Single substitutions in a minibinder against a bacterial FMN reductase-like protein

The target was a bacterial NADPH-dependent FMN reductase-like domain-containing protein, with the sequence: MKTLGILGSLRKDSLNRKLLNAVVKLAPEGMEVEIYDRLGKFPIFNDDLTHNPPEVVKEFKQKVRGVDALLFVSPEYNYSIPGGLKNAIDWGSRPPRDNCFDGKPAAIMGVAGRLGGTMRMQYHLRQVMVTLNMYPINKELFVREGALKFDAAGTLRDEPTRKAVEEELAALKVWTEKLSKQ

The starting design was a 66-residue minibinder: GNFPPAEGISEEERLRIYLEWYLELAGHVADADARGADDEEAQEYRYDYEEARAQYLEYARWLRSR

Folding the sequences together gives this model.
């Protein structure tokens, strides 16, 4: 099955990019994760333009539609969803009859430098997913103290975190398969 | 604050990791400042820099106070 891993940070050297790289390597057999990291190319959302959006938005919506499931891997800025990620969600959800997220199974994870583990961002995103008609798994993954979790090469070294990532991806795979049987 | 033990990481190694992370981000912020950058990517670096700086200073203070 195909999963689009949406990177919520714009900066190149983010802990969440390292986490998403680890996700690609830890994905179970039968699951492929493609990284999407082009949110910084989106113009600021403008509902006047949603019926003929910029090409980068059209391409994003096509990628979202082309996968079986979505995975959000994101930092938390100002106790919430990063501006770039929320902006892309707004573009992808409009116009209302062309909501590319509609019906998608999803998972959310994030890594933070402190003890919150992106928790508030994830609950805000779950609230957003209600109105987008998305089906996130119940399993939560908050990666805390992120500077300690990766080695100098950027590889996820922390065994409990590696196991938690594997369990989250397995849950998403099972959920996606269950929903596709309809 | 509260600093629960990190599995497989000594206190000295933990302090070094926090310092190196903080300094890495400081370099990115200095580069953004030199360019006069104020876009969303630059602000992400500044946000992460402040978090890493606070984490390093708080841990260093905690070690001294024991």
């Amino acid at each position: 099955m195909k999963t689009l891993g949406i990177l919520g940070s714009l900066r190149k050297d983010s802990l969440n990019r390292k986490l998403l790289n680890a996700v690609v390597k830890l994905a179970p057999e039968g699951m492929e994760v493609e990284i999407y990291d082009r949110l910084g190319k989106f113009p600021i959302f403008n509902d006047d333009l949603t019926h003929n959006p910029p090409e980068v938005v059209k391409e994003f919506k096509q990628k979202v539609r082309g996968v079986d499931a979505l995975l959000f891997v994101s930092p938390e800025y100002n106790y919430s969803i990063p501006g770039g990620l929320k902006n892309a969600i707004d573009w992808g959800s409009r116009p209302p009859r062309d909501n590319c997220f509609d019906g998608k199974p999803a998972a959310i994870m994030g890594v933070a430098g402190r003890l919150g583990g992106t928790m508030r961002m994830q609950y805000h995103l779950r609230q957003v997913m209600v109105t987008l008609n998305m089906y996130p798994i119940n399993k939560e993954l908050f990666v805390r103290e992120g500077a300690l979790k990766f080695d100098a090469a950027g590889t996820l070294r922390d065994e409990p975190t590696r196991k938690a990532v594997e369990e989250e991806l397995a849950a998403l795979k099972v959920w996606t398969e269950k929903l596709s049987k309809q | 604050g509260n600093f629960p033990p990190a599995e497989g990481i000594s206190e000295e190694e933990r302090l070094r990791i926090y310092l190196e992370w903080y300094l890495e981000l400081a370099g990115h912020v200095a580069d953004a400042d030199a360019r006069g950058a104020d876009d969303e990517e630059a602000q992400e670096y500044r946000y992460d820099y402040e978090e890493a700086r606070a984490q390093y200073l708080e841990y260093a203070r905690w070690l001294r106070s024991r």

The site consisted mostly of target loops. The binder's second helix lay along target S9, L10 and R11, passed Y77 and N78, and reached G113 and R114. Its first helix and the preceding loop met target D13, L15, E145, A147, L148 and R157. All structures and binding outcomes described here were computed rather than measured. Each variant was made from, and compared with, the best design up to that point, called the working design.

1. E51L was predicted to be deleterious. In the second helix, binder E51 had packed against target G113 and R114 and hydrogen-bonded to the G113 backbone. Leucine cannot form that bond, which may explain why the variant could not be placed reliably on the target.

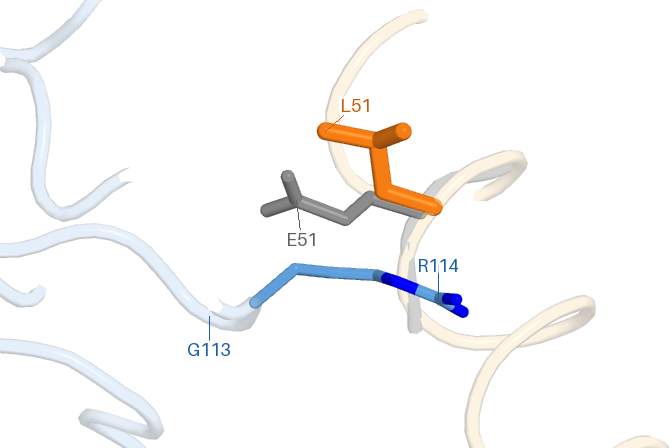
E51L beside target G113 and R114, with the old side chain in gray, the new one in orange and target residues in blue. In every panel, a dashed line is a polar contact in that particular model; only those that persist from model to model count as bonds in the text.

2. E41L left the expected affinity about the same and was not retained. Leucine rested on target L10 and R11 as the glutamate had, although binder E44 stopped packing on R11. A negative charge therefore seemed dispensable at this second-helix position.

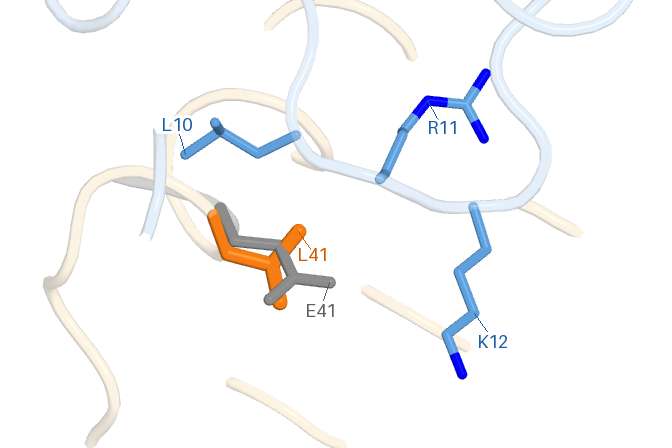
E41L with target L10, R11 and K12.

3. The calculation disfavored I9G. From the loop before the first helix, isoleucine had reached target L148 and R157, whereas glycine made no lasting contact. Binder E51 also lost its hold on target G113. Lost hydrophobic packing and a more flexible loop were both plausible causes.

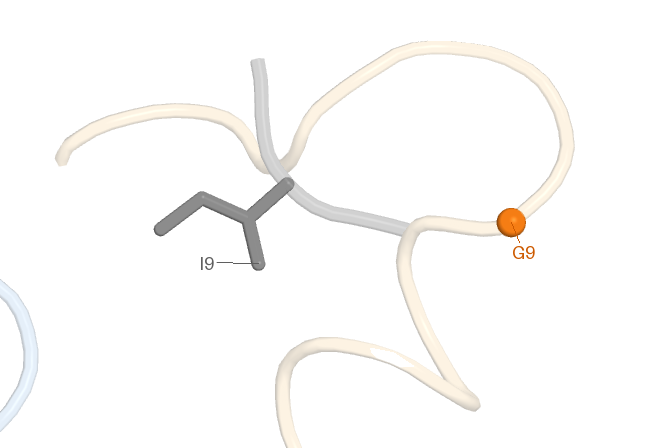
I9G, with the old binder laid onto the new pose and no target residue near enough to be drawn.

4. Y47G was expected to reduce affinity. Binder Y47, in the second helix, had packed on target Y77 and hydrogen-bonded to the N78 backbone, and the glycine variant yielded no dependable model of the complex. Removing the side chain probably left a gap, and glycine may also have destabilized the helix.

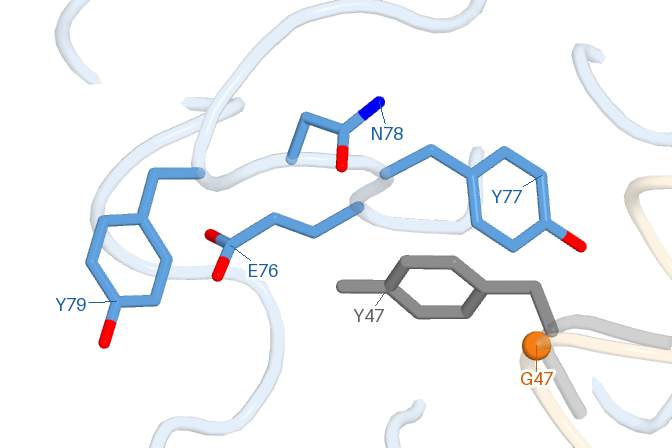
Y47G with target E76, Y77, N78 and Y79.

5. R14K, in the first helix, was predicted to be neutral and was set aside. Lysine preserved the salt bridge to target E145 and the packing on L148, suggesting that either long cation would serve. Binder N2 gained contacts with target E140 and F142, while binder E51 let go of G113, so the two shifts may have offset each other.

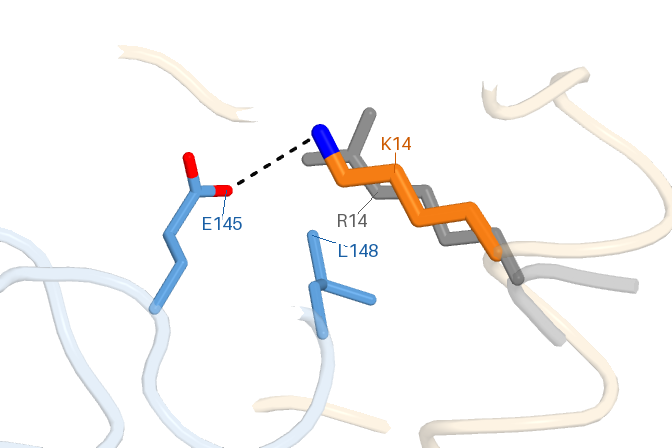
R14K with target E145 and L148.

6. E40L was expected to enhance affinity, and the variant became the working design. This second-helix glutamate had touched target L10 and G83, while leucine touched only L10. A nonpolar partner probably suited that target leucine better than a carboxylate, which is costly to shield from water. The gain came despite the loss of a hydrogen bond between binder H28 and target D13.

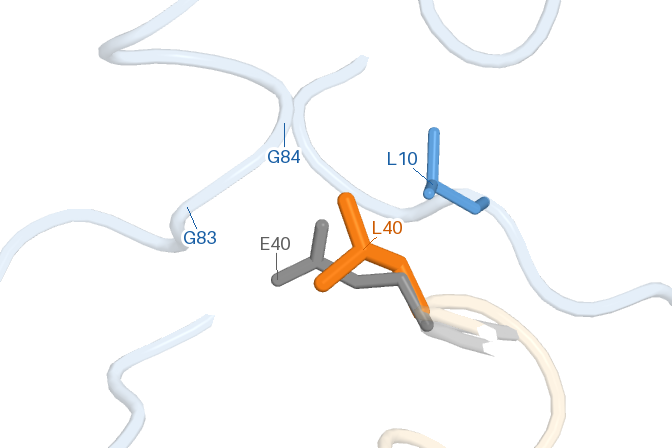
E40L with target L10, G83 and G84.

7. I9F made no appreciable difference in the calculation and was not kept. Phenylalanine lay against target L148, just as isoleucine did in the working design. Taken with I9G, this suggested that the loop benefited from a hydrophobic side chain but gained nothing from extra bulk.

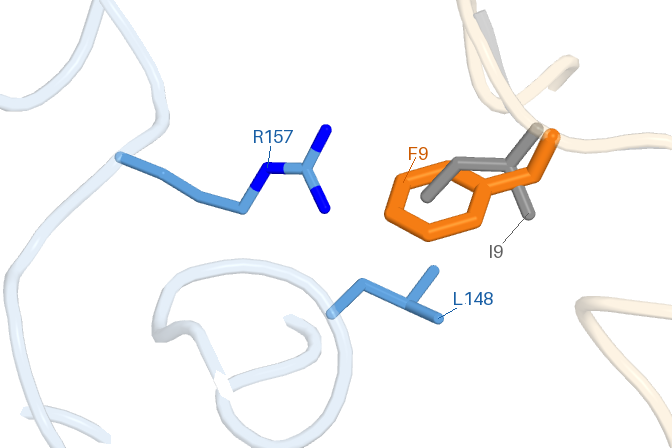
I9F with target L148 and R157.

8. E44F was predicted to be strongly deleterious. From the second helix, binder E44 had nestled against target S9, L10, R11 and Y77 and hydrogen-bonded to the backbone of L10 and R11. With phenylalanine, the binding geometry became uncertain. Backbone NH groups in a loop can cradle a carboxylate, and a bulky nonpolar ring presumably could not take its place.

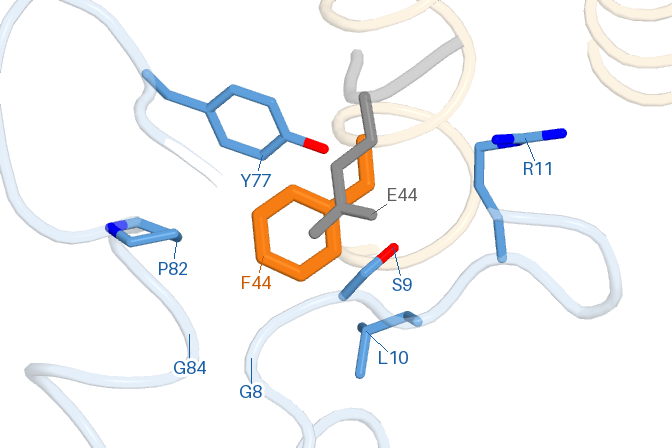
E44F with target G8 to R11, Y77, P82 and G84.

9. A large drop in affinity was expected for Y18R. The first-helix tyrosine had hydrogen-bonded to target E145 and covered A147 and L148, but no trustworthy arrangement emerged with arginine. Although arginine could in principle pair with E145, it probably matched the nonpolar patch poorly and may have been repelled by nearby binder R14.

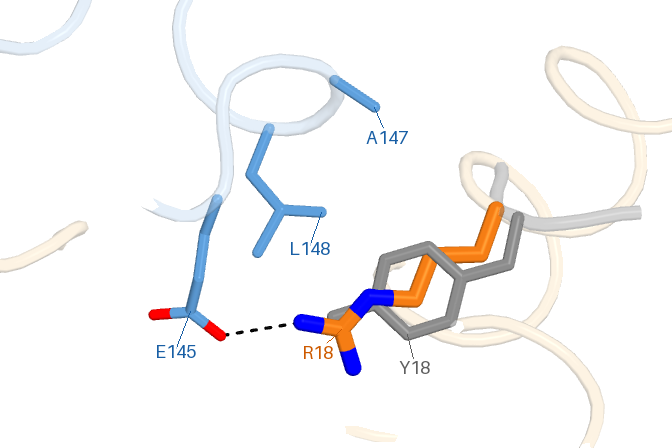
Y18R with target E145, A147 and L148.

10. D48E was heavily disfavored by the calculation. Glutamate at this second-helix position kept the salt bridge to target R11 and the hydrogen bond to Y77, but lost the aspartate's packing against both. Binder E44 also shifted, gaining a hydrogen bond to Y77 and ceasing to pack on R11. The added methylene apparently disturbed a close fit, even with the charge conserved.

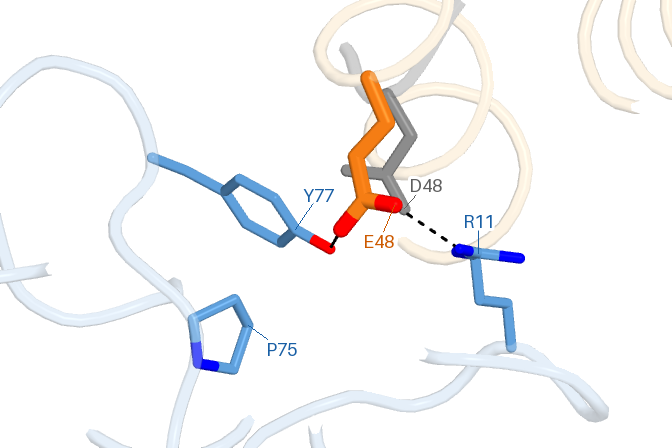
D48E with target R11, P75 and Y77.

11. For Y47E, the prediction was reduced affinity. Glutamate still touched target Y77 but gave up the tyrosine's packing and hydrogen bond with N78, and the return of the bond between binder H28 and target D13 did not compensate. As with glycine, the result pointed to the value of tyrosine's reach and broad ring.

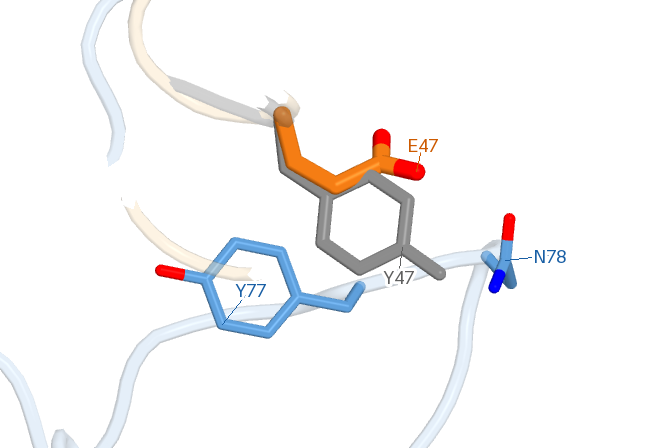
Y47E with target Y77 and N78.

12. E44M was expected to reduce affinity sharply. Methionine packed against target L10, R11, Y77 and P82, but left S9 and made no hydrogen bonds to the loop backbone. Binder E41 also lost contact with R11. Filling the space was evidently no replacement for satisfying the polar backbone.

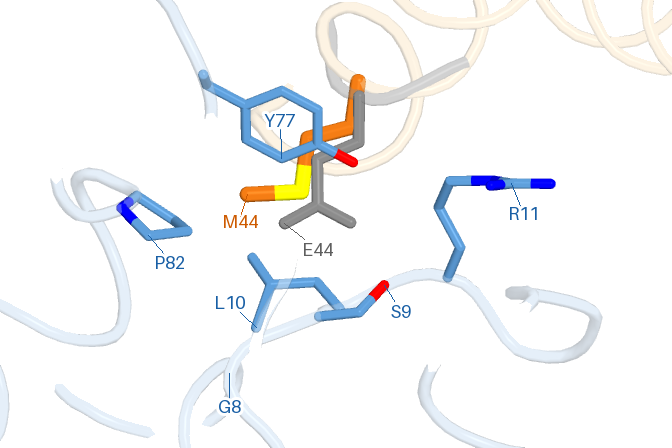
E44M with target G8 to R11, Y77 and P82.

13. E44H was predicted to be deleterious, though less so than the two nonpolar replacements. Histidine kept the glutamate's packing partners and the hydrogen bond to the target L10 backbone, but not the bond to R11, and binder E41 again drew away from R11. Partial hydrogen bonding may have softened the penalty.

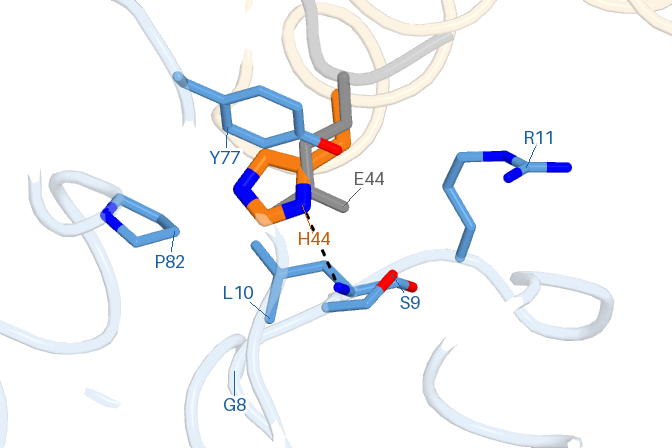
E44H with target G8 to R11, Y77 and P82.

14. The calculation strongly disfavored E41H. Histidine packed on target L10 and added a hydrogen bond to its backbone, but neither it nor binder E44 now packed on R11. Since leucine had kept the R11 contact and been tolerated, losing that contact seemed a likelier cause than losing the charge. The contacts did not fully explain the size of the effect.

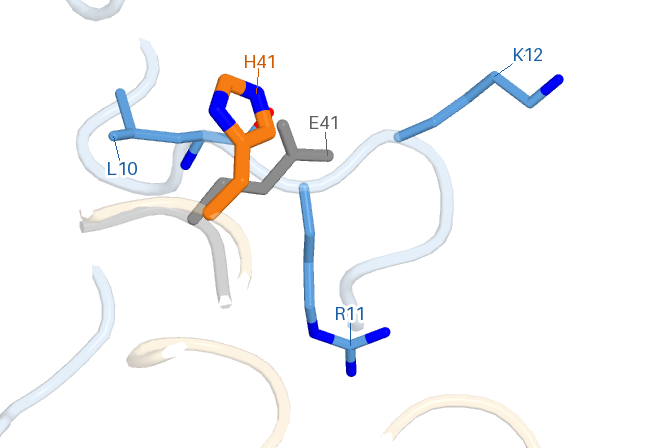
E41H with target L10, R11 and K12.

15. E51F was predicted to be highly deleterious, and its position on the target was left unresolved. In the working design, binder E51 hydrogen-bonded to the backbone of both target G113 and R114. Like leucine, phenylalanine could offer no such bonds, and its bulk may have added crowding.

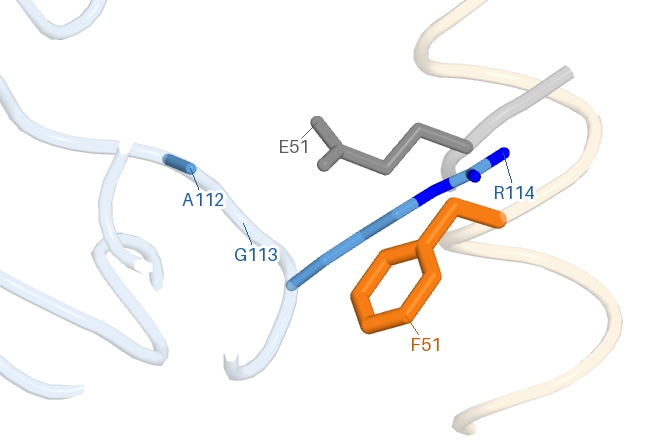
E51F with target A112, G113 and R114.

16. Q55V was expected to enhance affinity greatly, and the variant became the working design. The second-helix glutamine had hydrogen-bonded to the target G113 backbone, whereas valine packed against R114, plausibly along its aliphatic stem. Binder W21 gained contact with G113, while binder E44 stopped packing on R11. The smaller side chain may have let this target loop settle more snugly against the binder.

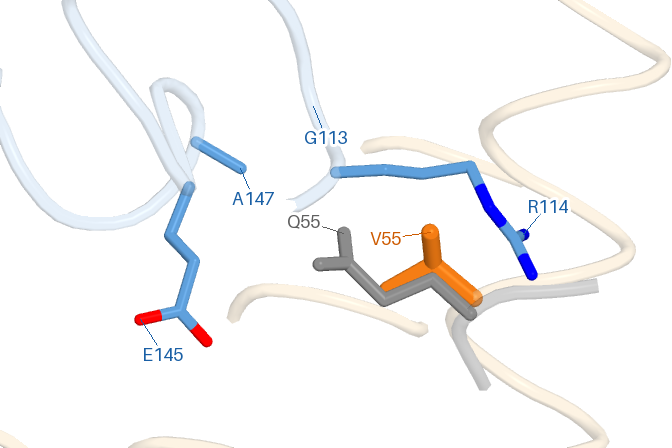
Q55V with target G113, R114, E145 and A147.

The best design overall carried E40L and Q55V. The calculation favored it by a wide margin over the starting design and modelled its interface with confidence. Its sequence was: GNFPPAEGISEEERLRIYLEWYLELAGHVADADARGADDLEAQEYRYDYEEARAVYLEYARWLRSR

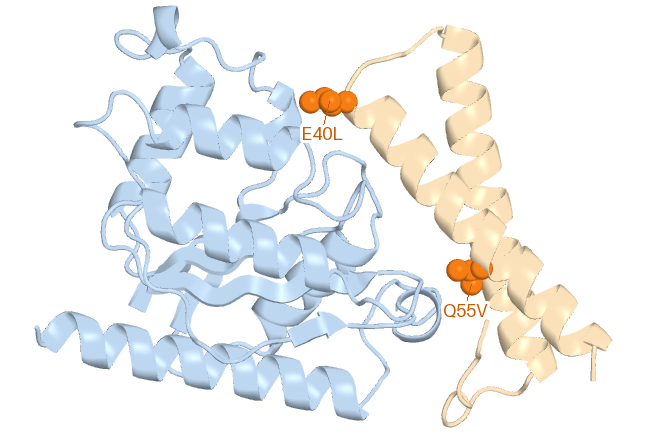
The final complex, with the target in pale blue, the binder in pale orange and the substituted side chains as orange spheres.

Against this target, the predictions favor a precisely fitted polar center on the binder's second helix. Glutamate at position 44 bonds to the backbone of target L10 and R11, aspartate at 48 engages R11 and Y77, tyrosine at 47 spans Y77 and N78, and glutamate at 51 bonds to the G113 backbone. On either side, nonpolar residues are preferred: leucine at 40 against target L10, and compact valine at 55 against R114. Position 41 accepts glutamate or leucine, both of which touch target L10 and R11.

Around target E145, A147 and L148, the predictions favor tyrosine at binder position 18, arginine or lysine at 14, and isoleucine or phenylalanine at 9. Binder P4, I17, W21, Y45 and E58 also contact the target in the final model, but were not varied. The calculations argue against nonpolar residues at 44 or 51, histidine at 41 or 44, a longer acid at 48, arginine at 18, glycine at 9, and glycine or glutamate at 47.